# Shaping a nanobody against a yippee-like protein

A valine on a target loop sits at the centre of this site, surrounded by residues from the nanobody's CDR1 and CDR3 loops. The target is a yippee-like protein from flowering plants (Mesangiospermae), possibly just one domain of it.

Target sequence: MGRLYIETVQNSGGEGGEGRVRKIFKCKWCKVEFASYYDILSKDFQGRFGRAYLFRNVVNISLGPSEERLLVSGWHTVCDIYCTSCQQILGWKYEKAYEESQKYKEGMYILEKERMLKEGW

Starting nanobody: EVQLQASGGGLVQAGGSLRLSCAASGRTFSLNVMAWFRQAPGKEREFVTAISLKNGRASYTDSVKGRFTISRDNAKNTVYLEMNSLKPEDTAVYYCATARPNWPGSVSDPSTFDYWGQGTQVTVSS

The predicted pose of the binder on its target:
Amino acid sequence: MGRLYIETVQNSGGEGGEGRVRKIFKCKWCKVEFASYYDILSKDFQGRFGRAYLFRNVVNISLGPSEERLLVSGWHTVCDIYCTSCQQILGWKYEKAYEESQKYKEGMYILEKERMLKEGW
Amino acid sequence: EVQLQASGGGLVQAGGSLRLSCAASGRTFSLNVMAWFRQAPGKEREFVTAISLKNGRASYTDSVKGRFTISRDNAKNTVYLEMNSLKPEDTAVYYCATARPNWPGSVSDPSTFDYWGQGTQVTVSS
Repeated sequence: MGRLYIETVQNSGGEGGEGRVRKIFKCKWCKVEFASYYDILSKDFQGRFGRAYLFRNVVNISLGPSEERLLVSGWHTVCDIYCTSCQQILGWKYEKAYEESQKYKEGMYILEKERMLKEGW
Repeated sequence: EVQLQASGGGLVQAGGSLRLSCAASGRTFSLNVMAWFRQAPGKEREFVTAISLKNGRASYTDSVKGRFTISRDNAKNTVYLEMNSLKPEDTAVYYCATARPNWPGSVSDPSTFDYWGQGTQVTVSS
């Protein structure tokens, strides 16, 4: 069995960002890095255990099985996402949105706020 | 604003059936889903079922699959919950709920819903 590969989060989040303070979300339990603050697309999401953020890019996660799920915004295909190091469930990844107004989420990730720690602010 | 009116509860013997209704009024054209929750005495409000108002596909909690059927009548802005093979464990106040159209939360989480009906009591005697 090879060693588990843990990535370091890059401090870029779309346009610009060179020279910005490094602001990182990490696993609450094992502290591996998941995402940059600058990759947040929206803070107006709700998960199973409270507030959640939508991210364009996330590392150090593994995907569960693809499932159709009814959200209050309509039907979607999603995968639950898990920390690759400690296997804690973190949120989900949107694979498909059935409503046109929701398609901006496809390929993006939800991380639940209560499952993360902030570093750098 | 949206107002919800739930009705159709009552007392029934185990094995019996009831049909609940939830009529929506106000700004209803933008709603995406309607859901039913229930709350037994001393317990938290729990998810029962939800239906997409756009395509009619429904989701059910495991304990009611095969016994309960949710349906919609978009012309009347009403959803129905047909409850068959009722058990004493189904005794609860049943609430219908809906949410603003672009809210991203799961239908199984009551905190994601903006609008609630007043509830209707269902009592199943043995």

Every structure and binding outcome here is computed, and none is measured. Numbering runs sequentially along each chain and follows no antibody scheme.

That central valine is target Val72. Each trial makes replacements in the binder and is compared with the running best, initially the starting nanobody.

## Trial 1

How does predicted affinity change with Pro104Val?

Prediction: It rises sharply, and Val104 is carried forward.

In CDR3, proline rests against target Phe45. Valine keeps that contact, reaches target Trp92 and forms a backbone hydrogen bond with target Gln46, as binder Asn102 now does too. Binder Trp103 lets go of target Val72 and Ser73. Unlike proline, valine has a backbone NH, which probably helps the two loops pair.

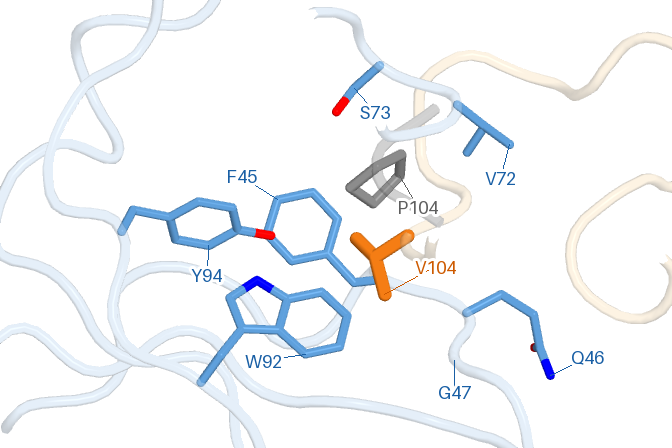
Pro104Val, with the old side chain gray, the new one orange, and target residues including Phe45, Gln46 and Trp92 blue. The close-ups each come from a single predicted structure, whose polar contacts are dashed; a bond that most other predictions lack is treated as absent in the text.

## Trial 2

Does Gly105Phe reduce binding to the target?

Prediction: Yes, greatly, so Gly105 stays.

This CDR3 glycine hydrogen-bonds to the backbone of target Val72. With phenylalanine, the binder cannot be placed reliably, so crowding by the ring is only a possible explanation.

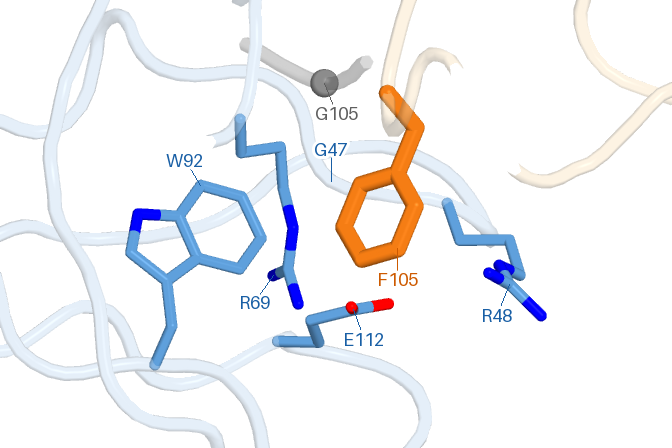
Gly105Phe, with target Gly47, Arg48 and Trp92.

## Trial 3

Does Asn32Tyr favour binding or disfavour it?

Prediction: It favours binding, and Tyr32 joins the running best.

In CDR1, asparagine lies against target Ser73. Tyrosine also reaches target Glu99 and Gln102, and hydrogen-bonds to Ser101 and Gln102. Its long ring and hydroxyl seem well suited to this polar patch.

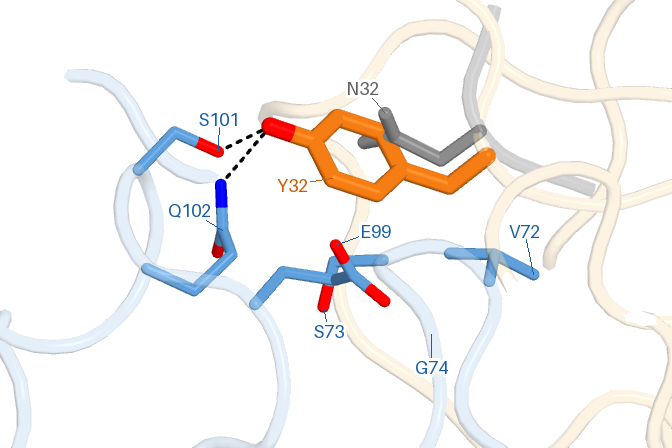
Asn32Tyr, with target Ser73, Glu99, Ser101 and Gln102.

## Trial 4

Should Asn55Asp/Thr112Val be avoided?

Prediction: No, it boosts modelled binding, and both replacements are kept.

In CDR3, Thr112 only grazes target Val72, whereas valine settles against target Arg48. In CDR2, Asn55 makes little contact, and aspartate puts a negative charge near target Glu99. The new packing may outweigh that repulsion, but neither replacement is tested alone.

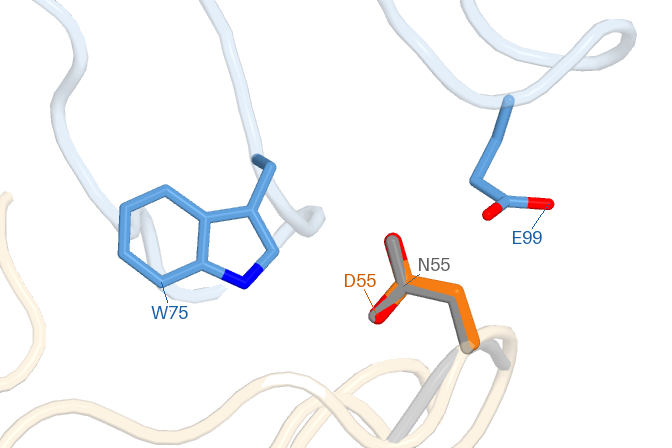
Asn55Asp, with target Trp75 and Glu99.

## Trial 5

Is complex formation favoured or disfavoured by Asn102Arg?

Prediction: Neither; it is about the same, and the binder keeps Asn102.

Arginine preserves this CDR3 position's backbone pairing with target Gln46 but loses asparagine's hydrogen bond to the backbone of target Asp44. The pairing may matter more than the side chain.

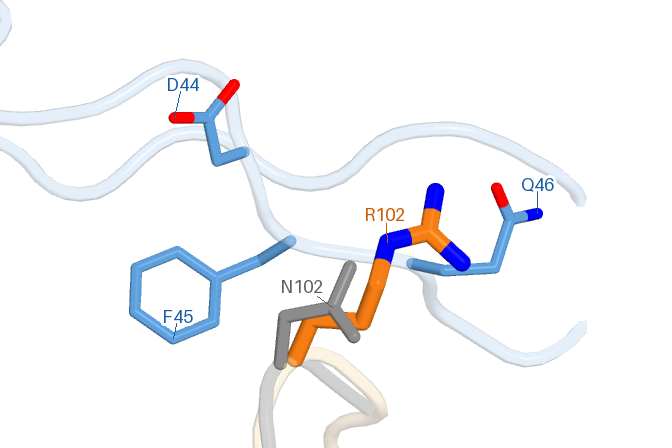
Asn102Arg, with target Asp44, Phe45 and Gln46.

## Trial 6

Does Tyr32Asn/Val104Pro raise binding?

Prediction: It doesn't; computed binding is far lower, and the running best stands.

Both positions revert to their starting residues. Asn32 gives up tyrosine's hydrogen bonds to the target helix. Pro104 retains target Phe45 but loses Trp92 and Ile110, and CDR3's backbone pairing with target Gln46 disappears. This agrees with the separate gains in trials 1 and 3.

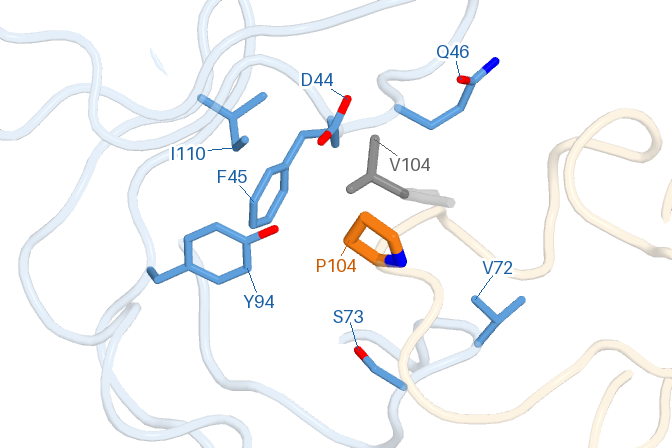
Val104Pro, with target Phe45, Gln46 and Ile110.

## Trial 7

What happens to predicted affinity with Lys54Ser?

Prediction: It holds roughly steady, and Lys54 remains.

In CDR2, lysine leans on target Glu99, while serine hydrogen-bonds to it. Binder Asp55 is no longer close to that glutamate, and binder Val104 loses target Ile110. These changes may offset each other.

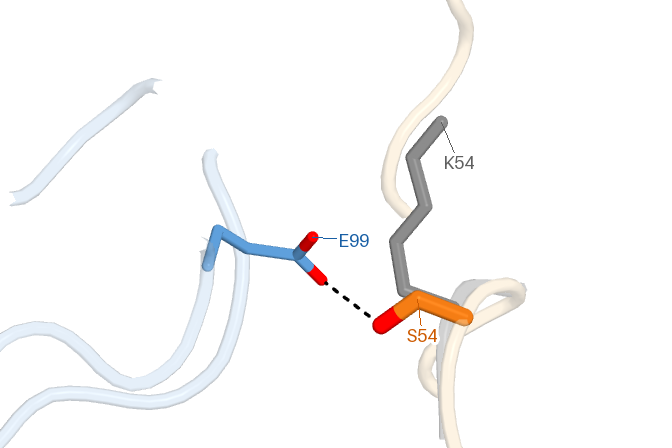
Lys54Ser, with target Glu99.

## Trial 8

Does Lys54Arg/Gly105Trp reduce binding?

Prediction: Yes, by a wide margin. Neither replacement is kept.

Arg54 adds a salt bridge to target Glu99, and Trp105 presses against target Gly47, Arg48 and Trp92. However, glycine's backbone bond to target Val72 disappears, as do binder Asn102's hydrogen bonds. A bulky ring may displace CDR3, though the two effects are not separated.

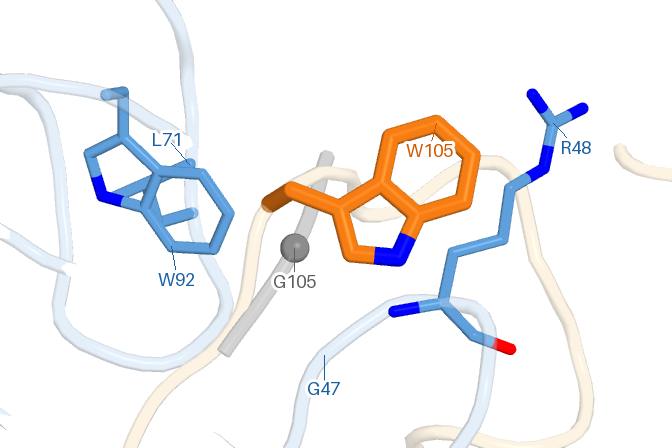
Gly105Trp, with target Gly47, Arg48 and Trp92.

## Trial 9

Does Tyr32Arg/Val107Met favour binding or disfavour it?

Prediction: It strongly disfavours binding, and the pair is dropped.

Arg32 gains a salt bridge to target Glu99 but loses tyrosine's contacts with target Gln102. In CDR3, Met107 still covers target Leu70, Leu71 and Val72, but without valine's backbone bond to Leu70. Binder Gly105 loses its backbone bond too, suggesting a shifted loop.

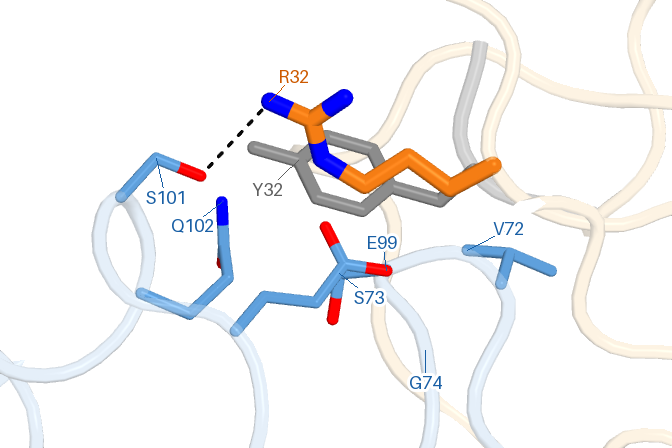
Tyr32Arg, with target Ser73, Glu99, Ser101 and Gln102.

## Trial 10

Should Tyr32Arg alone be avoided?

Prediction: Yes, expected binding drops, so Tyr32 stays.

Arginine again pairs with target Glu99 and keeps Ser73 and Ser101, but misses Gln102. Charge pairing apparently cannot replace tyrosine's fit. The loss is milder than in trial 9, implying that Met107 adds to the damage there.

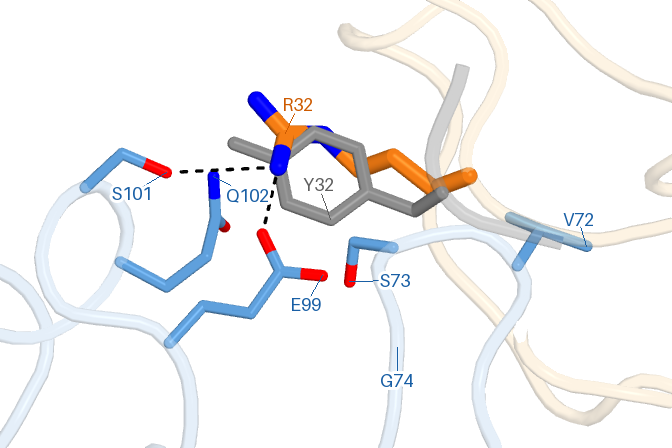
Tyr32Arg alone, with target Glu99, Ser101 and Gln102.

## Trial 11

Is complex formation favoured or disfavoured by Arg57Tyr?

Prediction: Heavily disfavoured, and Arg57 is retained.

This CDR2 arginine forms a salt bridge with target Glu68 and lies against target Trp75, with a backbone hydrogen bond there too. Tyrosine merely brushes Trp75. The patch seems to need arginine's reach and positive charge.

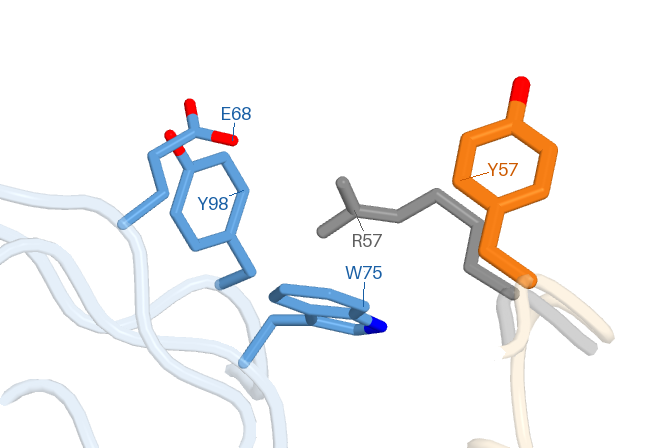
Arg57Tyr, with target Glu68, Trp75 and Tyr98.

## Trial 12

Does Tyr32Trp/Gly105Thr raise binding?

Prediction: No, modelled binding falls steeply, and both are discarded.

Trp32 covers the same target residues as tyrosine but lacks its hydrogen bonds. Thr105 meets target Gly47 and Trp92 while losing the backbone bond to Val72. Either loss could contribute.

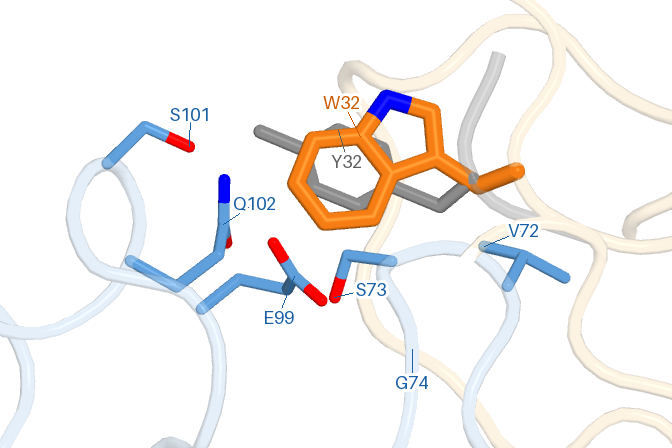
Tyr32Trp, with target Ser73, Glu99 and Gln102.

## Trial 13

How does predicted affinity respond to Asp109Ser?

Prediction: It falls, and Asp109 stays.

This CDR3 aspartate sits against target Arg48 in a salt bridge. Serine, shorter and neutral, finds no lasting contact, and binder Val112 also slips off Arg48. The charge pair probably helps hold this edge together.

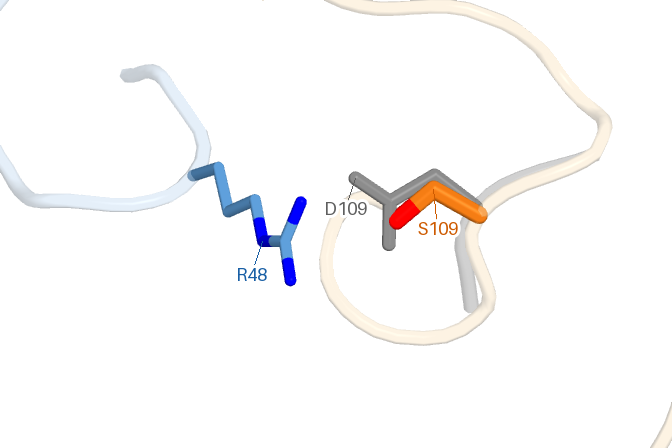
Asp109Ser, with target Arg48.

## Trial 14

Does Trp103Ser/Phe113Met reduce binding?

Prediction: No, it increases computed binding, and both enter the running best.

In CDR3, Trp103 rests on target Gln46, which serine scarcely reaches. Met113 takes over phenylalanine's contact with target Val72. The contacts do not explain the gain, and neither replacement can be credited alone.

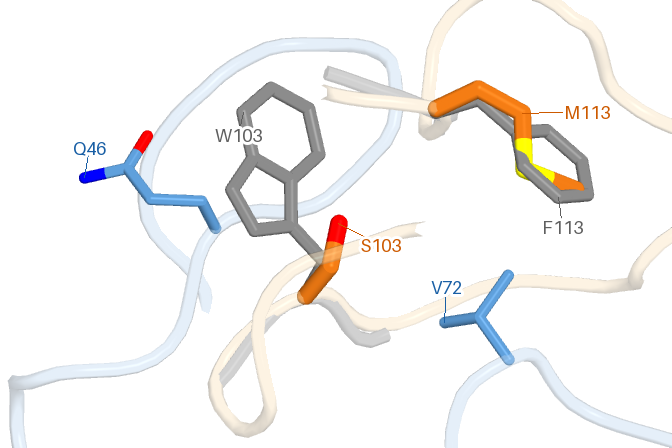
Trp103Ser/Phe113Met, with target Gln46 and Val72.

## Trial 15

Does Val112Asp favour binding or disfavour it?

Prediction: It disfavours binding severely, so Val112 remains.

Valine fits against target Arg48. Aspartate, despite its complementary charge, hardly meets that arginine, and binder Asp109 loses its packing there too. This position appears to need nonpolar contact.

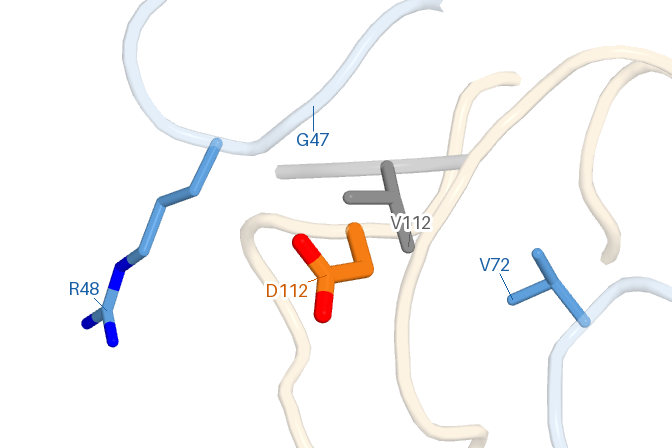
Val112Asp, with target Gly47, Arg48 and Val72.

## Trial 16

Should Ala58Asn/Val107Met be avoided?

Prediction: Yes, expected binding drops sharply, leaving the running best unchanged.

Position 58 in CDR2 only skims target Trp75 either way, and Met107 keeps valine's contacts this time. Nearby, binder Arg57 loses its hydrogen bond to Trp75, and binder Ser59 leaves target Leu70 and Trp75. CDR2 seems disturbed, though either replacement could be responsible.

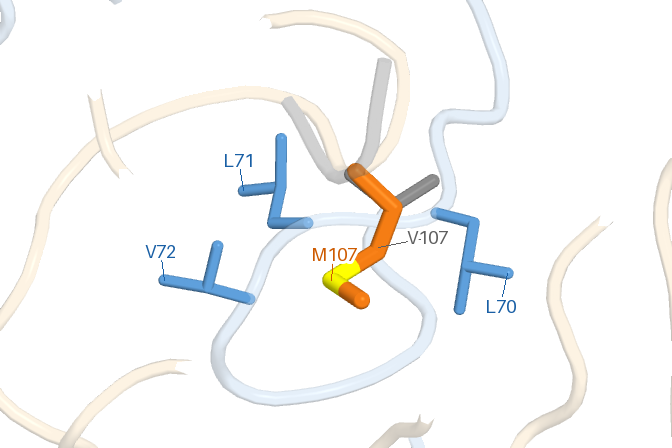
Val107Met, with target Leu70, Leu71 and Val72.

## Trial 17

Is complex formation favoured or disfavoured by Asn102Leu/Gly105Arg?

Prediction: Strongly disfavoured, and neither is carried forward.

Leu102 loses the hydrogen bonds to target Asp44 and Gln46. Arg105 gains a salt bridge to target Glu112, but approaches the like-charged target Arg48 and forfeits the backbone bond to Val72. Binder Val104 also loses its bond to Gln46, so disrupted backbone pairing is a likely cause.

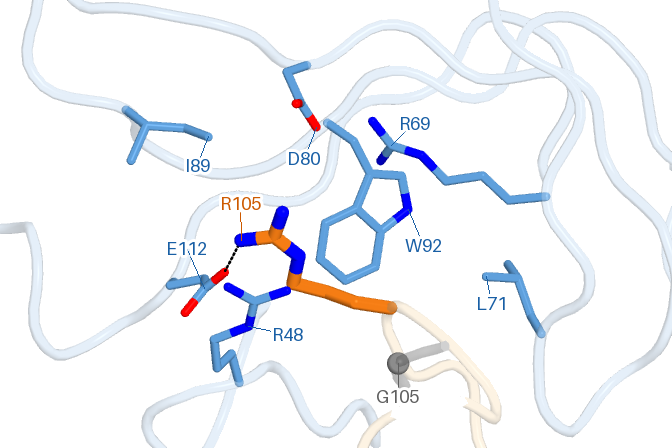
Gly105Arg, with target Arg48, Trp92 and Glu112.

## Trial 18

Does Ala50Leu/Ser111Asp raise binding?

Prediction: It doesn't; modelled binding is much lower, and the running best stands.

Ala50 in CDR2 and Ser111 in CDR3 make only glancing contact with target Leu70 and Arg48, respectively. The variant has no dependable bound structure, so contacts cannot explain the loss.

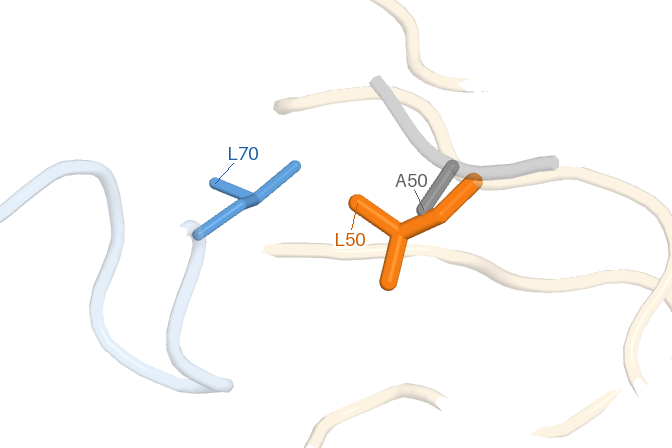
Ala50Leu, with target Leu70.

## What this target wants from a binder

The best design comes from trial 14. It carries Asn32Tyr/Asn55Asp/Trp103Ser/Pro104Val/Thr112Val/Phe113Met and is predicted to bind far better than the start.

Final sequence: EVQLQASGGGLVQAGGSLRLSCAASGRTFSLYVMAWFRQAPGKEREFVTAISLKDGRASYTDSVKGRFTISRDNAKNTVYLEMNSLKPEDTAVYYCATARPNSVGSVSDPSVMDYWGQGTQVTVSS

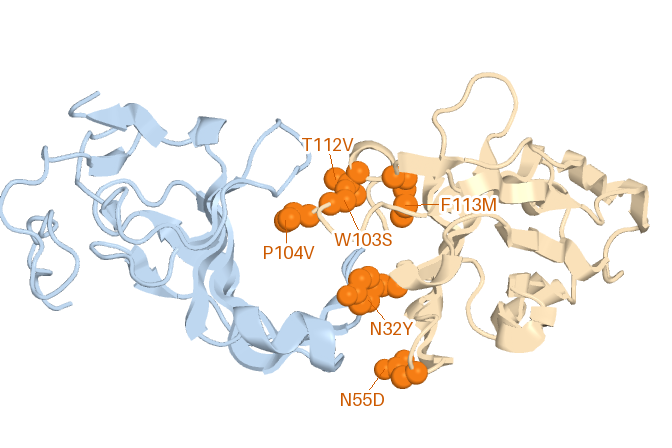
The final complex, with the target pale blue, the binder pale orange and side chains that differ from the start as orange spheres.

The predictions favour a CDR3 whose backbone pairs with the target: binder positions 102 and 104 with target Gln46, Gly105 with target Val72, and Val107 with target Leu70. Binder Val104 adds nonpolar contact with target Phe45, Trp92 and Ile110, while binder Val33, Ala99, Val107 and Met113 surround Val72.

Around that core, they favour tyrosine at binder position 32 to hydrogen-bond with the target helix, and arginine at 57 for target Glu68 and Trp75. Target Arg48 is best met by an acidic residue at 109 and a small nonpolar one at 112. Serine at 103 and methionine at 113 are favoured as a pair, while position 54 tolerates serine and 102 tolerates arginine.

The predictions argue against proline at 104 and aspartate at 112. Every variant with a side chain at 105 or methionine at 107 also fares poorly, although most carry a second replacement. Above all, they argue against trading backbone hydrogen bonds for extra bulk or a new salt bridge.